# Reading a nanobody interface on Cas6/Cse3/CasE

The nanobody covers a patch of β-strands and neighbouring loops on the type I-E CRISPR-associated protein Cas6/Cse3/CasE from Selenomonas. This surface mixes exposed aromatic and aliphatic side chains with charged ones.

Target sequence: MYLSKFHLDIRNVMMRKCLADCQIMHRSVQRLFHCSREESGTLYRIDTQRLNIYIWSKIAPDITDIPEGMELFGVKNLQGMEETLQPGRCFRFDILAAPTKKVPRRGGNSQRRFLRTPAERMDWLRRKGEQYGFAILCVQEGKKDIATGKHDDAHVGRMKDQAVLFQGLLKITQRDLFCKCWRNGLGPGKAYGRGMLLLKAAQV

Starting nanobody (VHH): QVQLVESGGGLVRTGGSLRLSCAASGSISSIDLFKWYRQAPGLQREWIATIYNEDFKAYASSVEGRFTGSRENEETVYLYLNNLEPEDTAVYYCEVVIYSTKRSYWGQGTQVTVSS

In silico complex, binder last:
């Protein structure tokens, strides 16, 4: 796994378009890789306060072909970190996630809706931990985030994707399940800058 | 107004090593990153490394695996040059980038000469 960091130059017209439209940002980020998002395993996370972007990938980004309005800070190789992800280990975590539920619709299809209350969103995160081999020891919900973009069909209007920041402490309970979540991200909206699970070793 | 001083250049034989340093001083805002460039005689200046901190660094393919950057503190960075070849002979420059002021600053350069 690789973690890359870039500065976002808001004076650049293309970068302003990317920040206003998550679909444009997704396509721009993917240009760092010469394959599909499935193959690169690309996730990204925007820090709007500092105007930085973190890009998570299975393969190294092509730093010779950086999209307009992005300026490279560096690339970190995480090849040794997976070995530290052992059951019983605790990590500080940070994730911008999109907690949702499936809701029945007329016509037999379901749709995903953003969970409206902090309690529901916290329950969602704890259920993800049970599914992916981690326990939440403590967690704080931060600011909501809304990503917008054009729908594929212009008649439907703009797409909106809601997310919240979770920060806290987790304990790994099942290594293989947790490593999948750590590599691939957690929850929906990955193509729009959601689901990147950032970890830092906890001081014990 | 930031002032940069590169040092650590010199004459070294093929396969040798050097440590370059870049120290910033003056009225310093928060420095976002350090960049290293080199310029061989008659050629254009070439980017070789970007150093944000110990976690985030990048290198040009021509030096990757041989050169390593390290940021000592907010104002100082090192570039370790290993397994030097005659083609690495150049003046090495440091650039400091400060995004809050949209300014960058350059040092005077330090000469590295690699003999066969």
């Amino acid at each position: 796994m690789y973690l890359s960091k870039f500065h976002l130059d808001i004076r650049n017209v293309m970068m302003r378009k990317c920040l206003a439209d998550c679909q444009i940002m997704h396509r721009s980020v993917q240009r760092l890789f010469h394959c599909s998002r499935e193959e690169s395993g690309t996730l990204y996370r925007i820090d709007t306060q500092r105007l930085n972007i973190y890009i998570w990938s299975k393969i190294a980004p092509d730093i010779t072909d950086i999209p307009e309005g992005m300026e490279l800070f560096g690339v970190k190789n995480l090849q040794g970190m997976e070995e530290t992800l052992q059951p019983g280990r605790c990590f500080r975590f940070d994730i911008l996630a999109a907690p949702t539920k499936k809701v029945p619709r007329r016509g037999g299809n379901s749709q995903r809706r953003f969970l409206r209350t902090p309690a529901e969103r916290m329950d969602w995160l704890r259920r993800k931990g049970e599914q992916y081999g981690f326990a939440i020891l403590c967690v704080q919900e931060g600011k909501k985030d809304i990503a917008t973009g054009k729908h594929d069909d212009a008649h439907v209007g703009r797409m909106k994707d809601q997310a919240v920041l979770f920060q806290g402490l987790l304990k790994i309970t099942q290594r293989d399940l947790f490593c999948k979540c750590w590599r691939n991200g957690l929850g929906p909206g990955k193509a729009y800058g959601r689901g990147m699970l950032l970890l830092k070793a906890a001081q014990v | 107004q930031v002032q940069l001083v590169e040092s650590g250049g010199g004459l070294v034989r093929t396969g040798g090593s050097l440590r370059l340093s870049c120290a910033a001083s003056g009225s310093i805002s928060s420095i976002d990153l350090f960049k290293w460039y080199r310029q061989a005689p008659g050629l254009q200046r070439e980017w070789i490394a970007t150093i944000y901190n110990e976690d985030f660094k990048a290198y040009a393919s021509s030096v990757e695996g041989r050169f390593t950057g390290s940021r000592e503190n907010e104002e100082t960075v090192y570039l370790y040059l290993n397994n030097l070849e005659p083609e690495d002979t150049a003046v090495y420059y440091c650039e400091v980038v400060i995004y809050s002021t949209k300014r960058s600053y350059w040092g005077q350069g330090t000469q590295v000469t690699v003999s066969s």

Every complex here is a computer model, and every binding outcome is a prediction drawn from such models. Numbering runs sequentially along each chain rather than following an antibody scheme.

The target's strands present Leu3, Ser4, Lys5, His7, Tyr54 and the stretch from Glu71 to Lys76, while its loops contribute Asp9, Arg11 and Ile63. Each round mutates the working design, meaning the best nanobody so far, and is compared with it.

## The face around the target's Phe73

Round 1 changes Leu33 to Lys in CDR1 and Tyr59 to Asp in CDR2. Leu33 rests on the target's Phe73, and Tyr59 grazes its Ile63. Predicted affinity falls sharply, and the model finds no reliable binding arrangement. Both mutations put charge beside nonpolar side chains, a plausible cost. The starting sequence remains the working design.

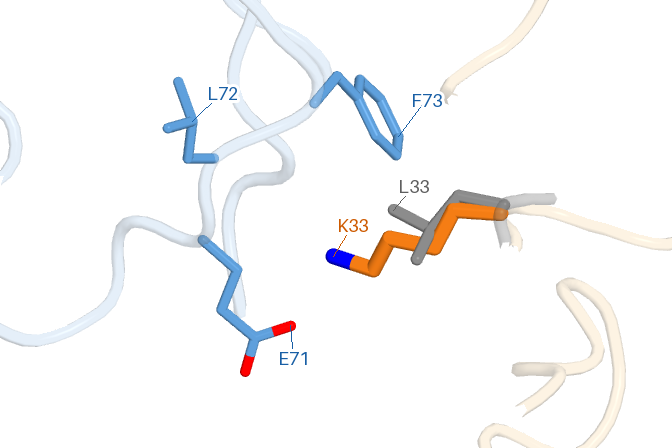
Leu33 to Lys, overlaid on the earlier pose near the target's Glu71, Leu72 and Phe73, with the old side chain gray, the new one orange and target residues blue. Here and below, any dashes link polar atoms that lie close in one sampled model; the text goes by what most predictions agree on, which may be fewer bonds.

Round 2 pairs Tyr52 to Leu with Tyr99 to His in CDR3. Tyr52 lies against the target's Lys5 and Phe73, hydrogen bonding to the lysine. Tyr99 touches the target's His7, Glu71 and Phe73, hydrogen bonding to the glutamate. The pair is predicted to be deleterious and is dropped. The pose becomes uncertain, perhaps because two broad rings flanking Phe73 give way to smaller groups.

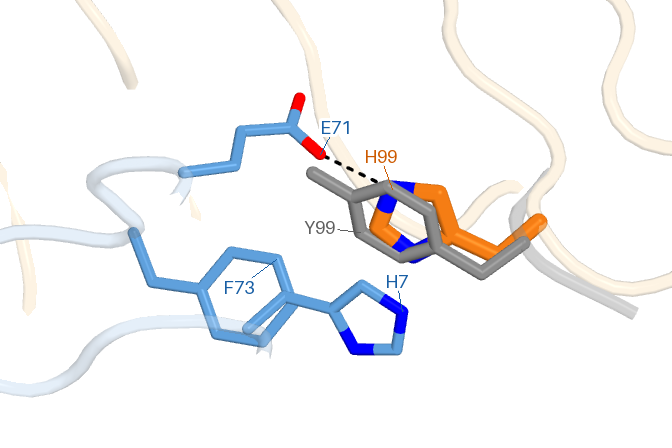
Tyr99 to His, with the target's His7, Glu71 and Phe73.

Round 3 makes Thr50 to Ser and Phe56 to Gln. Thr50 contacts the target's Phe73, while Phe56 spans its Leu3, Ser4, Lys5, Tyr54, Gly74 and Lys76. Predicted affinity is much lower, so neither is kept. No dependable pose emerges. A flexible amide probably cannot replace such an extensively packed ring, though the methyl lost at position 50 could also matter.

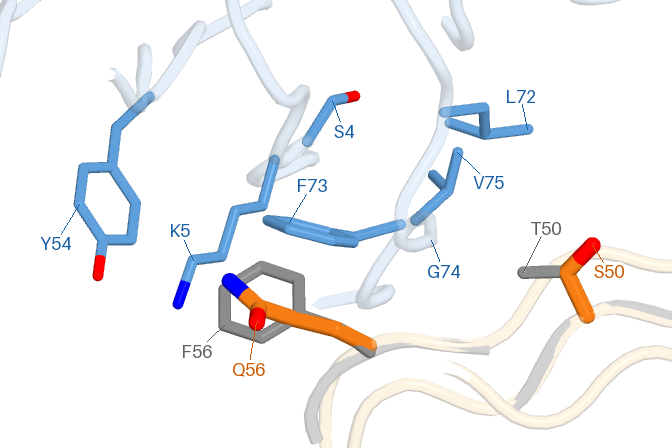
Phe56 to Gln and Thr50 to Ser, overlaid on the earlier pose near the target's Lys5, Tyr54, Phe73 and Gly74.

## The Asp9 and Arg11 loop of the target

Round 4 introduces Ser30 to Gly and Lys102 to Arg. Ser30 has no consistent target contact. Lys102 forms a salt bridge with the target's Asp9 and leans on its Arg11, despite their like charges. Predicted affinity rises, and both mutations enter the working design.

Arg102 keeps those contacts and adds a hydrogen bond to the target's His7, while Tyr99 loses its bond to the target's Glu71. Arginine's flat guanidinium group can donate hydrogen bonds in several directions, which may suit this site. Gly30 makes no steady contact either, but an effect on loop shape cannot be excluded.

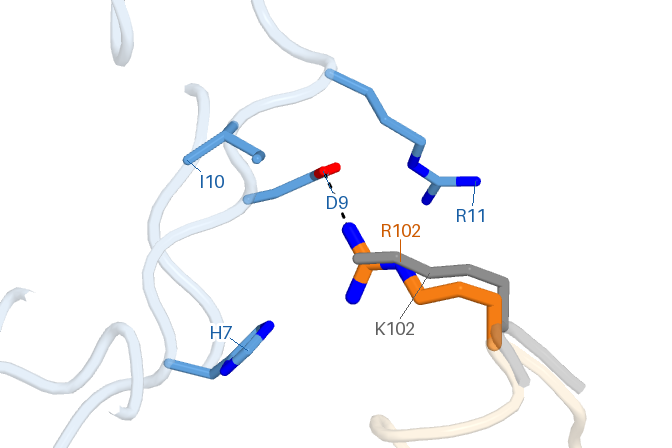
Lys102 to Arg, with the target's His7, Asp9, Ile10 and Arg11.

## CDR1 and CDR2 along the strands

Round 5 combines Leu33 to Arg with Ala58 to Gly. The old side chains sit on the target's Phe73 and Leu72, respectively. This is predicted to destabilize the complex severely, and the working design stands. The nanobody cannot be placed with confidence. A long, charged residue may fit poorly at position 33, while glycine removes a methyl contact and loosens the backbone.

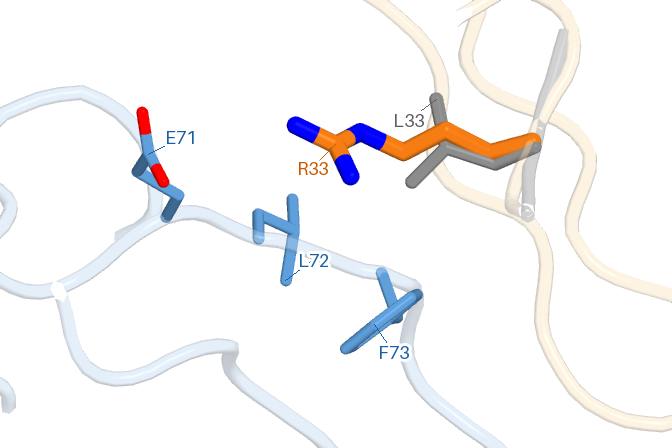
Leu33 to Arg, overlaid on the earlier pose beside the target's Glu71, Leu72 and Phe73.

Round 6 changes Asp55 to Tyr and Phe56 to Tyr. Asp55 forms a salt bridge with the target's Lys76, next to the ring's broad footprint. Predicted affinity drops steeply, and the variant is discarded with its pose unresolved. Losing the charge pair could explain this, as could an added hydroxyl in a snug site.

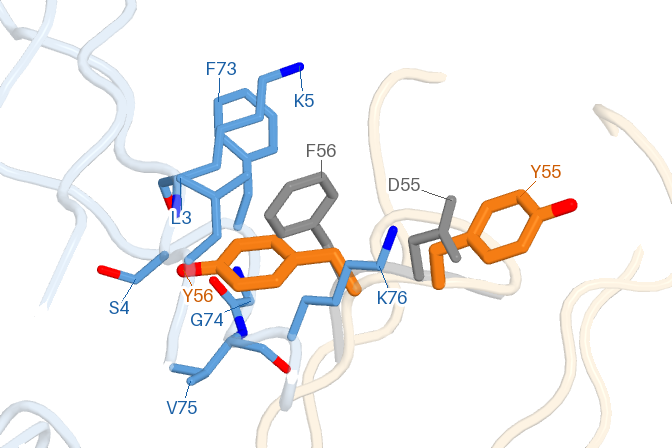
Phe56 to Tyr and Asp55 to Tyr, overlaid on the earlier pose near the target's Leu3, Lys5, Gly74 and Lys76.

Round 7 brings Asp32 to Ala and Tyr52 to Lys. Asp32 only brushes the target's Phe73, whereas Tyr52 engages both that ring and the target's Lys5. The predicted effect is strongly deleterious, so both are rejected. The model settles on no clear pose. Lysine at position 52 gives up aromatic packing and brings positive charge toward Lys5, a likely mismatch.

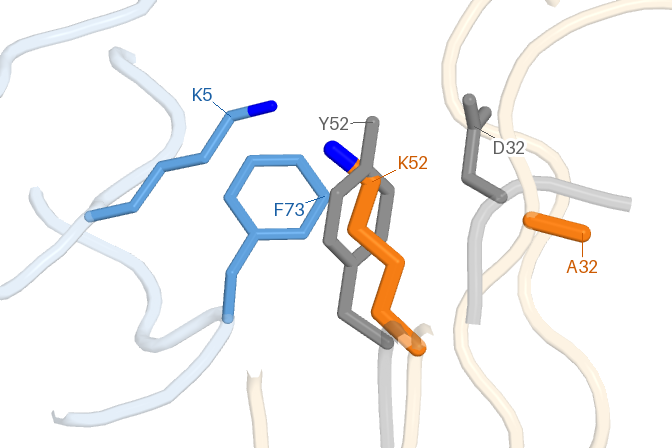
Tyr52 to Lys and Asp32 to Ala, overlaid on the earlier pose with the target's Lys5 and Phe73.

Round 8 tests Asp55 to Ala with Phe56 to Arg, replacing the salt bridge partner of the target's Lys76 and the ring between its Lys5 and Lys76. Predicted affinity is far lower, and the working design is unchanged. No convincing complex results. Removing an acid and adding a base beside two lysines probably turns attraction into repulsion.

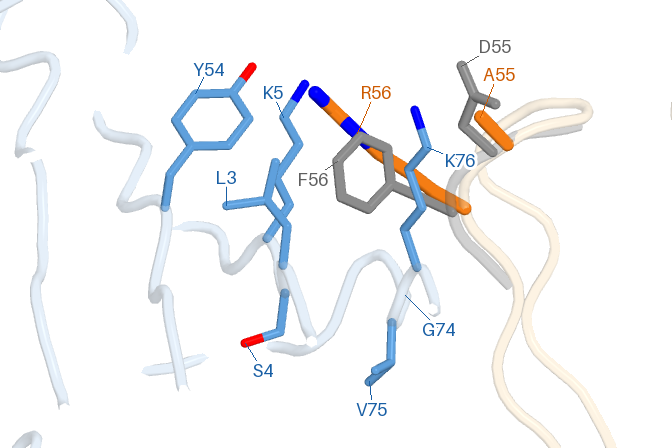
Phe56 to Arg and Asp55 to Ala, overlaid on the earlier pose near the target's Lys5, Tyr54 and Lys76.

## Backbone pairing and the neighbouring side chains

Round 9 makes Lys57 to Ile and Tyr99 to Phe. Lys57 shares a backbone-to-backbone hydrogen bond with the target's Val75, and Tyr99 covers its His7, Glu71 and Phe73. A large fall in predicted affinity rules the pair out, and the pose is unreliable. The earlier contacts do not readily explain this, since isoleucine can make the same backbone bond and phenylalanine retains the ring.

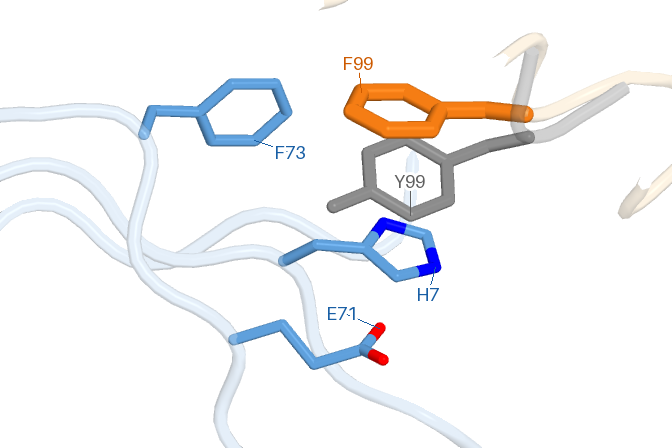
Tyr99 to Phe, overlaid on the earlier pose with the target's His7, Glu71 and Phe73.

Round 10 couples Leu33 to Met with Phe56 to Lys. The leucine contacts the target's Phe73, and the phenylalanine lies across the strands bearing its Lys5 and Lys76. The mutations are predicted to destabilize the complex greatly and are set aside. With no trustworthy pose, the likelier suspect is the new charge amid lysines, although methionine's extra length may contribute.

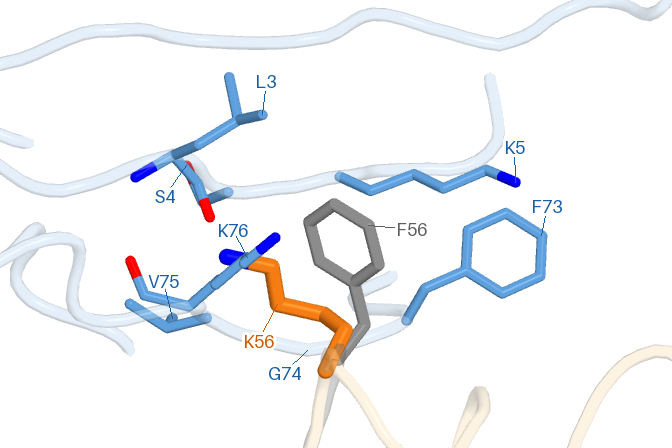
Phe56 to Lys, overlaid on the earlier pose near the target's Leu3, Lys5, Gly74 and Lys76.

Round 11 changes Leu33 to Val and Tyr59 to Phe. Leu33 rests against the target's Phe73, and Tyr59 just reaches its Ile63. Predicted affinity is much higher, and this becomes the working design.

Val33 still contacts Phe73, and Phe59 still only skims Ile63. The gains appear elsewhere: Asp32 now packs against Phe73, and Tyr99 contacts the target's Leu72 and hydrogen bonds to its backbone. The shorter valine may let neighbouring residues settle closer, consistent with the poor predictions for variants carrying Lys, Arg or Met there. Its contribution cannot be separated from that of Phe59, however.

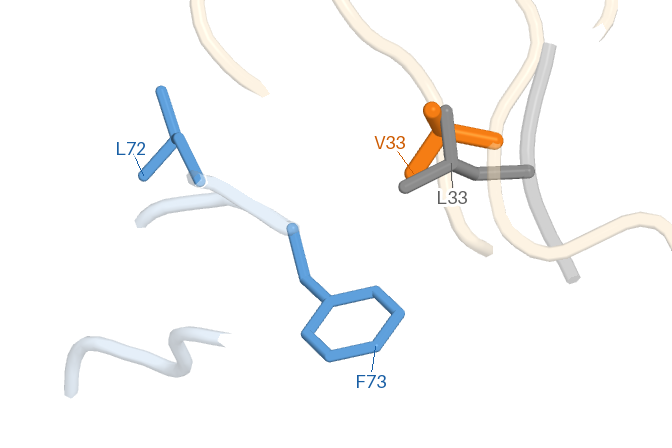
Leu33 to Val, with the target's Leu72 and Phe73.

## The rim of Phe73 and the CDR3 contacts

Round 12 pairs Phe56 to Leu with Tyr99 to Pro. Phe56's footprint now includes the target's Val75, and Tyr99 touches its His7, Glu71, Leu72 and Phe73. Predicted affinity falls a long way, so neither carries forward. The binding arrangement is uncertain. Leucine probably covers less surface than the ring, while proline removes the bond to Leu72 and may distort CDR3.

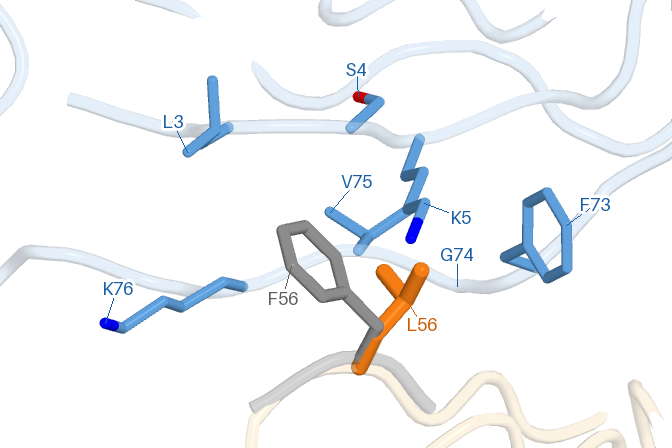
Phe56 to Leu, overlaid on the earlier pose near the target's Leu3, Lys5, Val75 and Lys76.

Round 13 tries Asp32 to Glu and Phe59 to Gly. Asp32 sits against the target's Phe73, and Phe59 has only marginal contact with its Ile63. The combination is predicted to be highly deleterious and is abandoned without a credible pose. Glutamate may be too long here, or Phe59 may support the nanobody's own structure, which would also fit the result with aspartate at position 59.

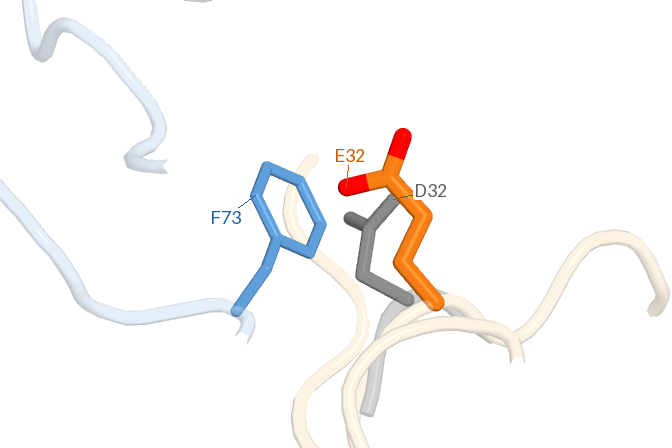
Asp32 to Glu, overlaid on the earlier pose beside the target's Phe73.

Round 14 makes Asp32 to Trp and Tyr99 to His. Both old residues contact the target's Phe73, and Tyr99 also bonds to its Leu72 backbone. Predicted affinity is far lower, leaving the working design in place.

Trp32 reaches the target's His7 and Phe73, but His99 has no stable target contact, and Ser100 loses a backbone hydrogen bond to the target's Arg11. Thr50, Ala58 and Arg102 pick up contacts with the target's Phe73, Leu72 and His7, respectively. These apparently cannot compensate for the loosened grip at positions 99 and 100.

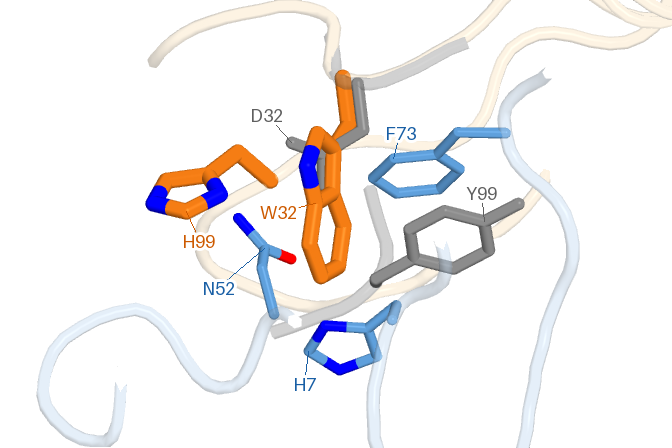
Tyr99 to His and Asp32 to Trp, with the old binder overlaid on the new pose near the target's His7, Asn52 and Phe73.

Round 15 combines Tyr52 to Phe with Ser100 to Val. Tyr52 hydrogen bonds to the target's Lys5, and Ser100 makes the backbone bond to its Arg11. The pair is predicted to destabilize the complex substantially and is not retained.

Phe52 preserves packing on the target's Lys5 and Phe73 but lacks the bonding hydroxyl, and Val100 makes no lasting contact. Tyr99 loses both its bond and its packing with the target's Leu72, which Ala58 now touches. The lost hydrogen bonds plausibly account for the decline, though either mutation could be responsible.

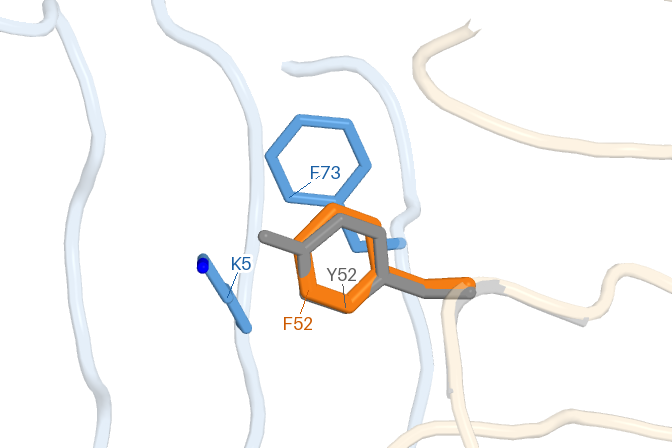
Tyr52 to Phe, with the target's Lys5 and Phe73.

Round 16 changes Thr50 to Phe and Tyr99 to Ser. Thr50 lightly touches the target's Leu72 and Phe73, while Tyr99 extends across its His7 and Glu71 through Phe73. Predicted affinity falls heavily, and both are discarded. No well-defined pose is found. Serine is probably too short to replace tyrosine, and a ring at position 50 may crowd the interface.

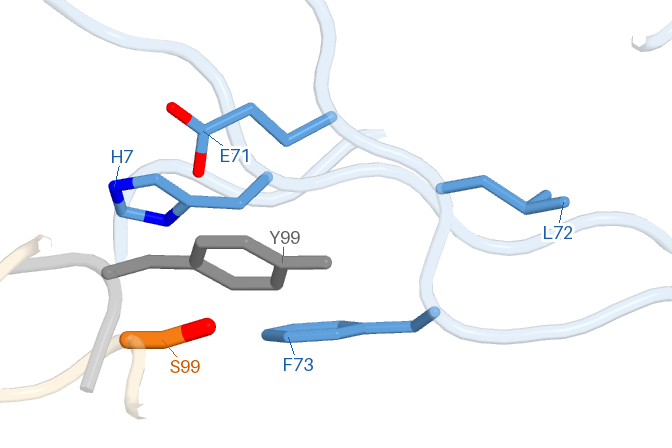
Tyr99 to Ser, with the target's His7, Glu71, Leu72 and Phe73.

## The whole binding surface

The best design comes from round 11 and carries Ser30 to Gly, Leu33 to Val, Tyr59 to Phe and Lys102 to Arg. Its predicted affinity is far higher than the starting nanobody's, and its interface is modelled with confidence.

Final sequence: QVQLVESGGGLVRTGGSLRLSCAASGSISGIDVFKWYRQAPGLQREWIATIYNEDFKAFASSVEGRFTGSRENEETVYLYLNNLEPEDTAVYYCEVVIYSTRRSYWGQGTQVTVSS

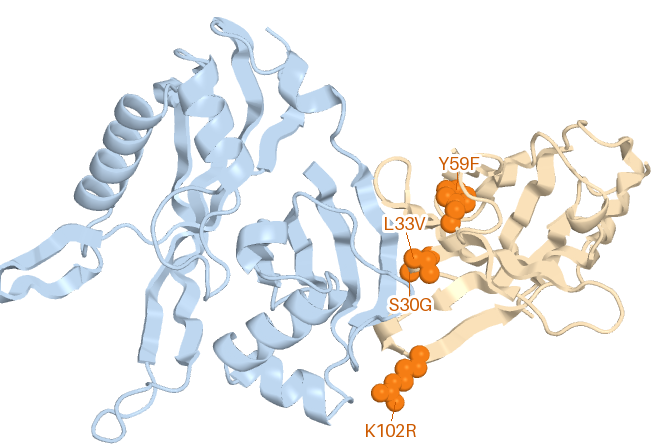
The whole final complex, with the target pale blue, the binder pale orange and side chains that differ from the start as orange spheres.

Because mutations came in pairs, preferences at single positions remain inferences. The predictions favor surrounding the target's Phe73 with Asp32, a compact hydrophobic residue such as Val33, and tyrosines at 52 and 99, whose hydroxyls can bond to the target's Lys5 and Leu72 backbone. They also favor an aromatic residue at 59 and the broad, nonpolar ring of Phe56 across the strands.

Around that core, the favored design pairs Asp55 with the target's Lys76 and Arg102 with its Asp9. Lys57 and Ser100 make backbone hydrogen bonds to the target's Val75 and Arg11, and framework Trp47 covers its Ile63. The predictions argue against long or charged side chains at 33, positive charge at 52 or 56, and giving up Phe56 or either of those tyrosines, even for a close chemical relative.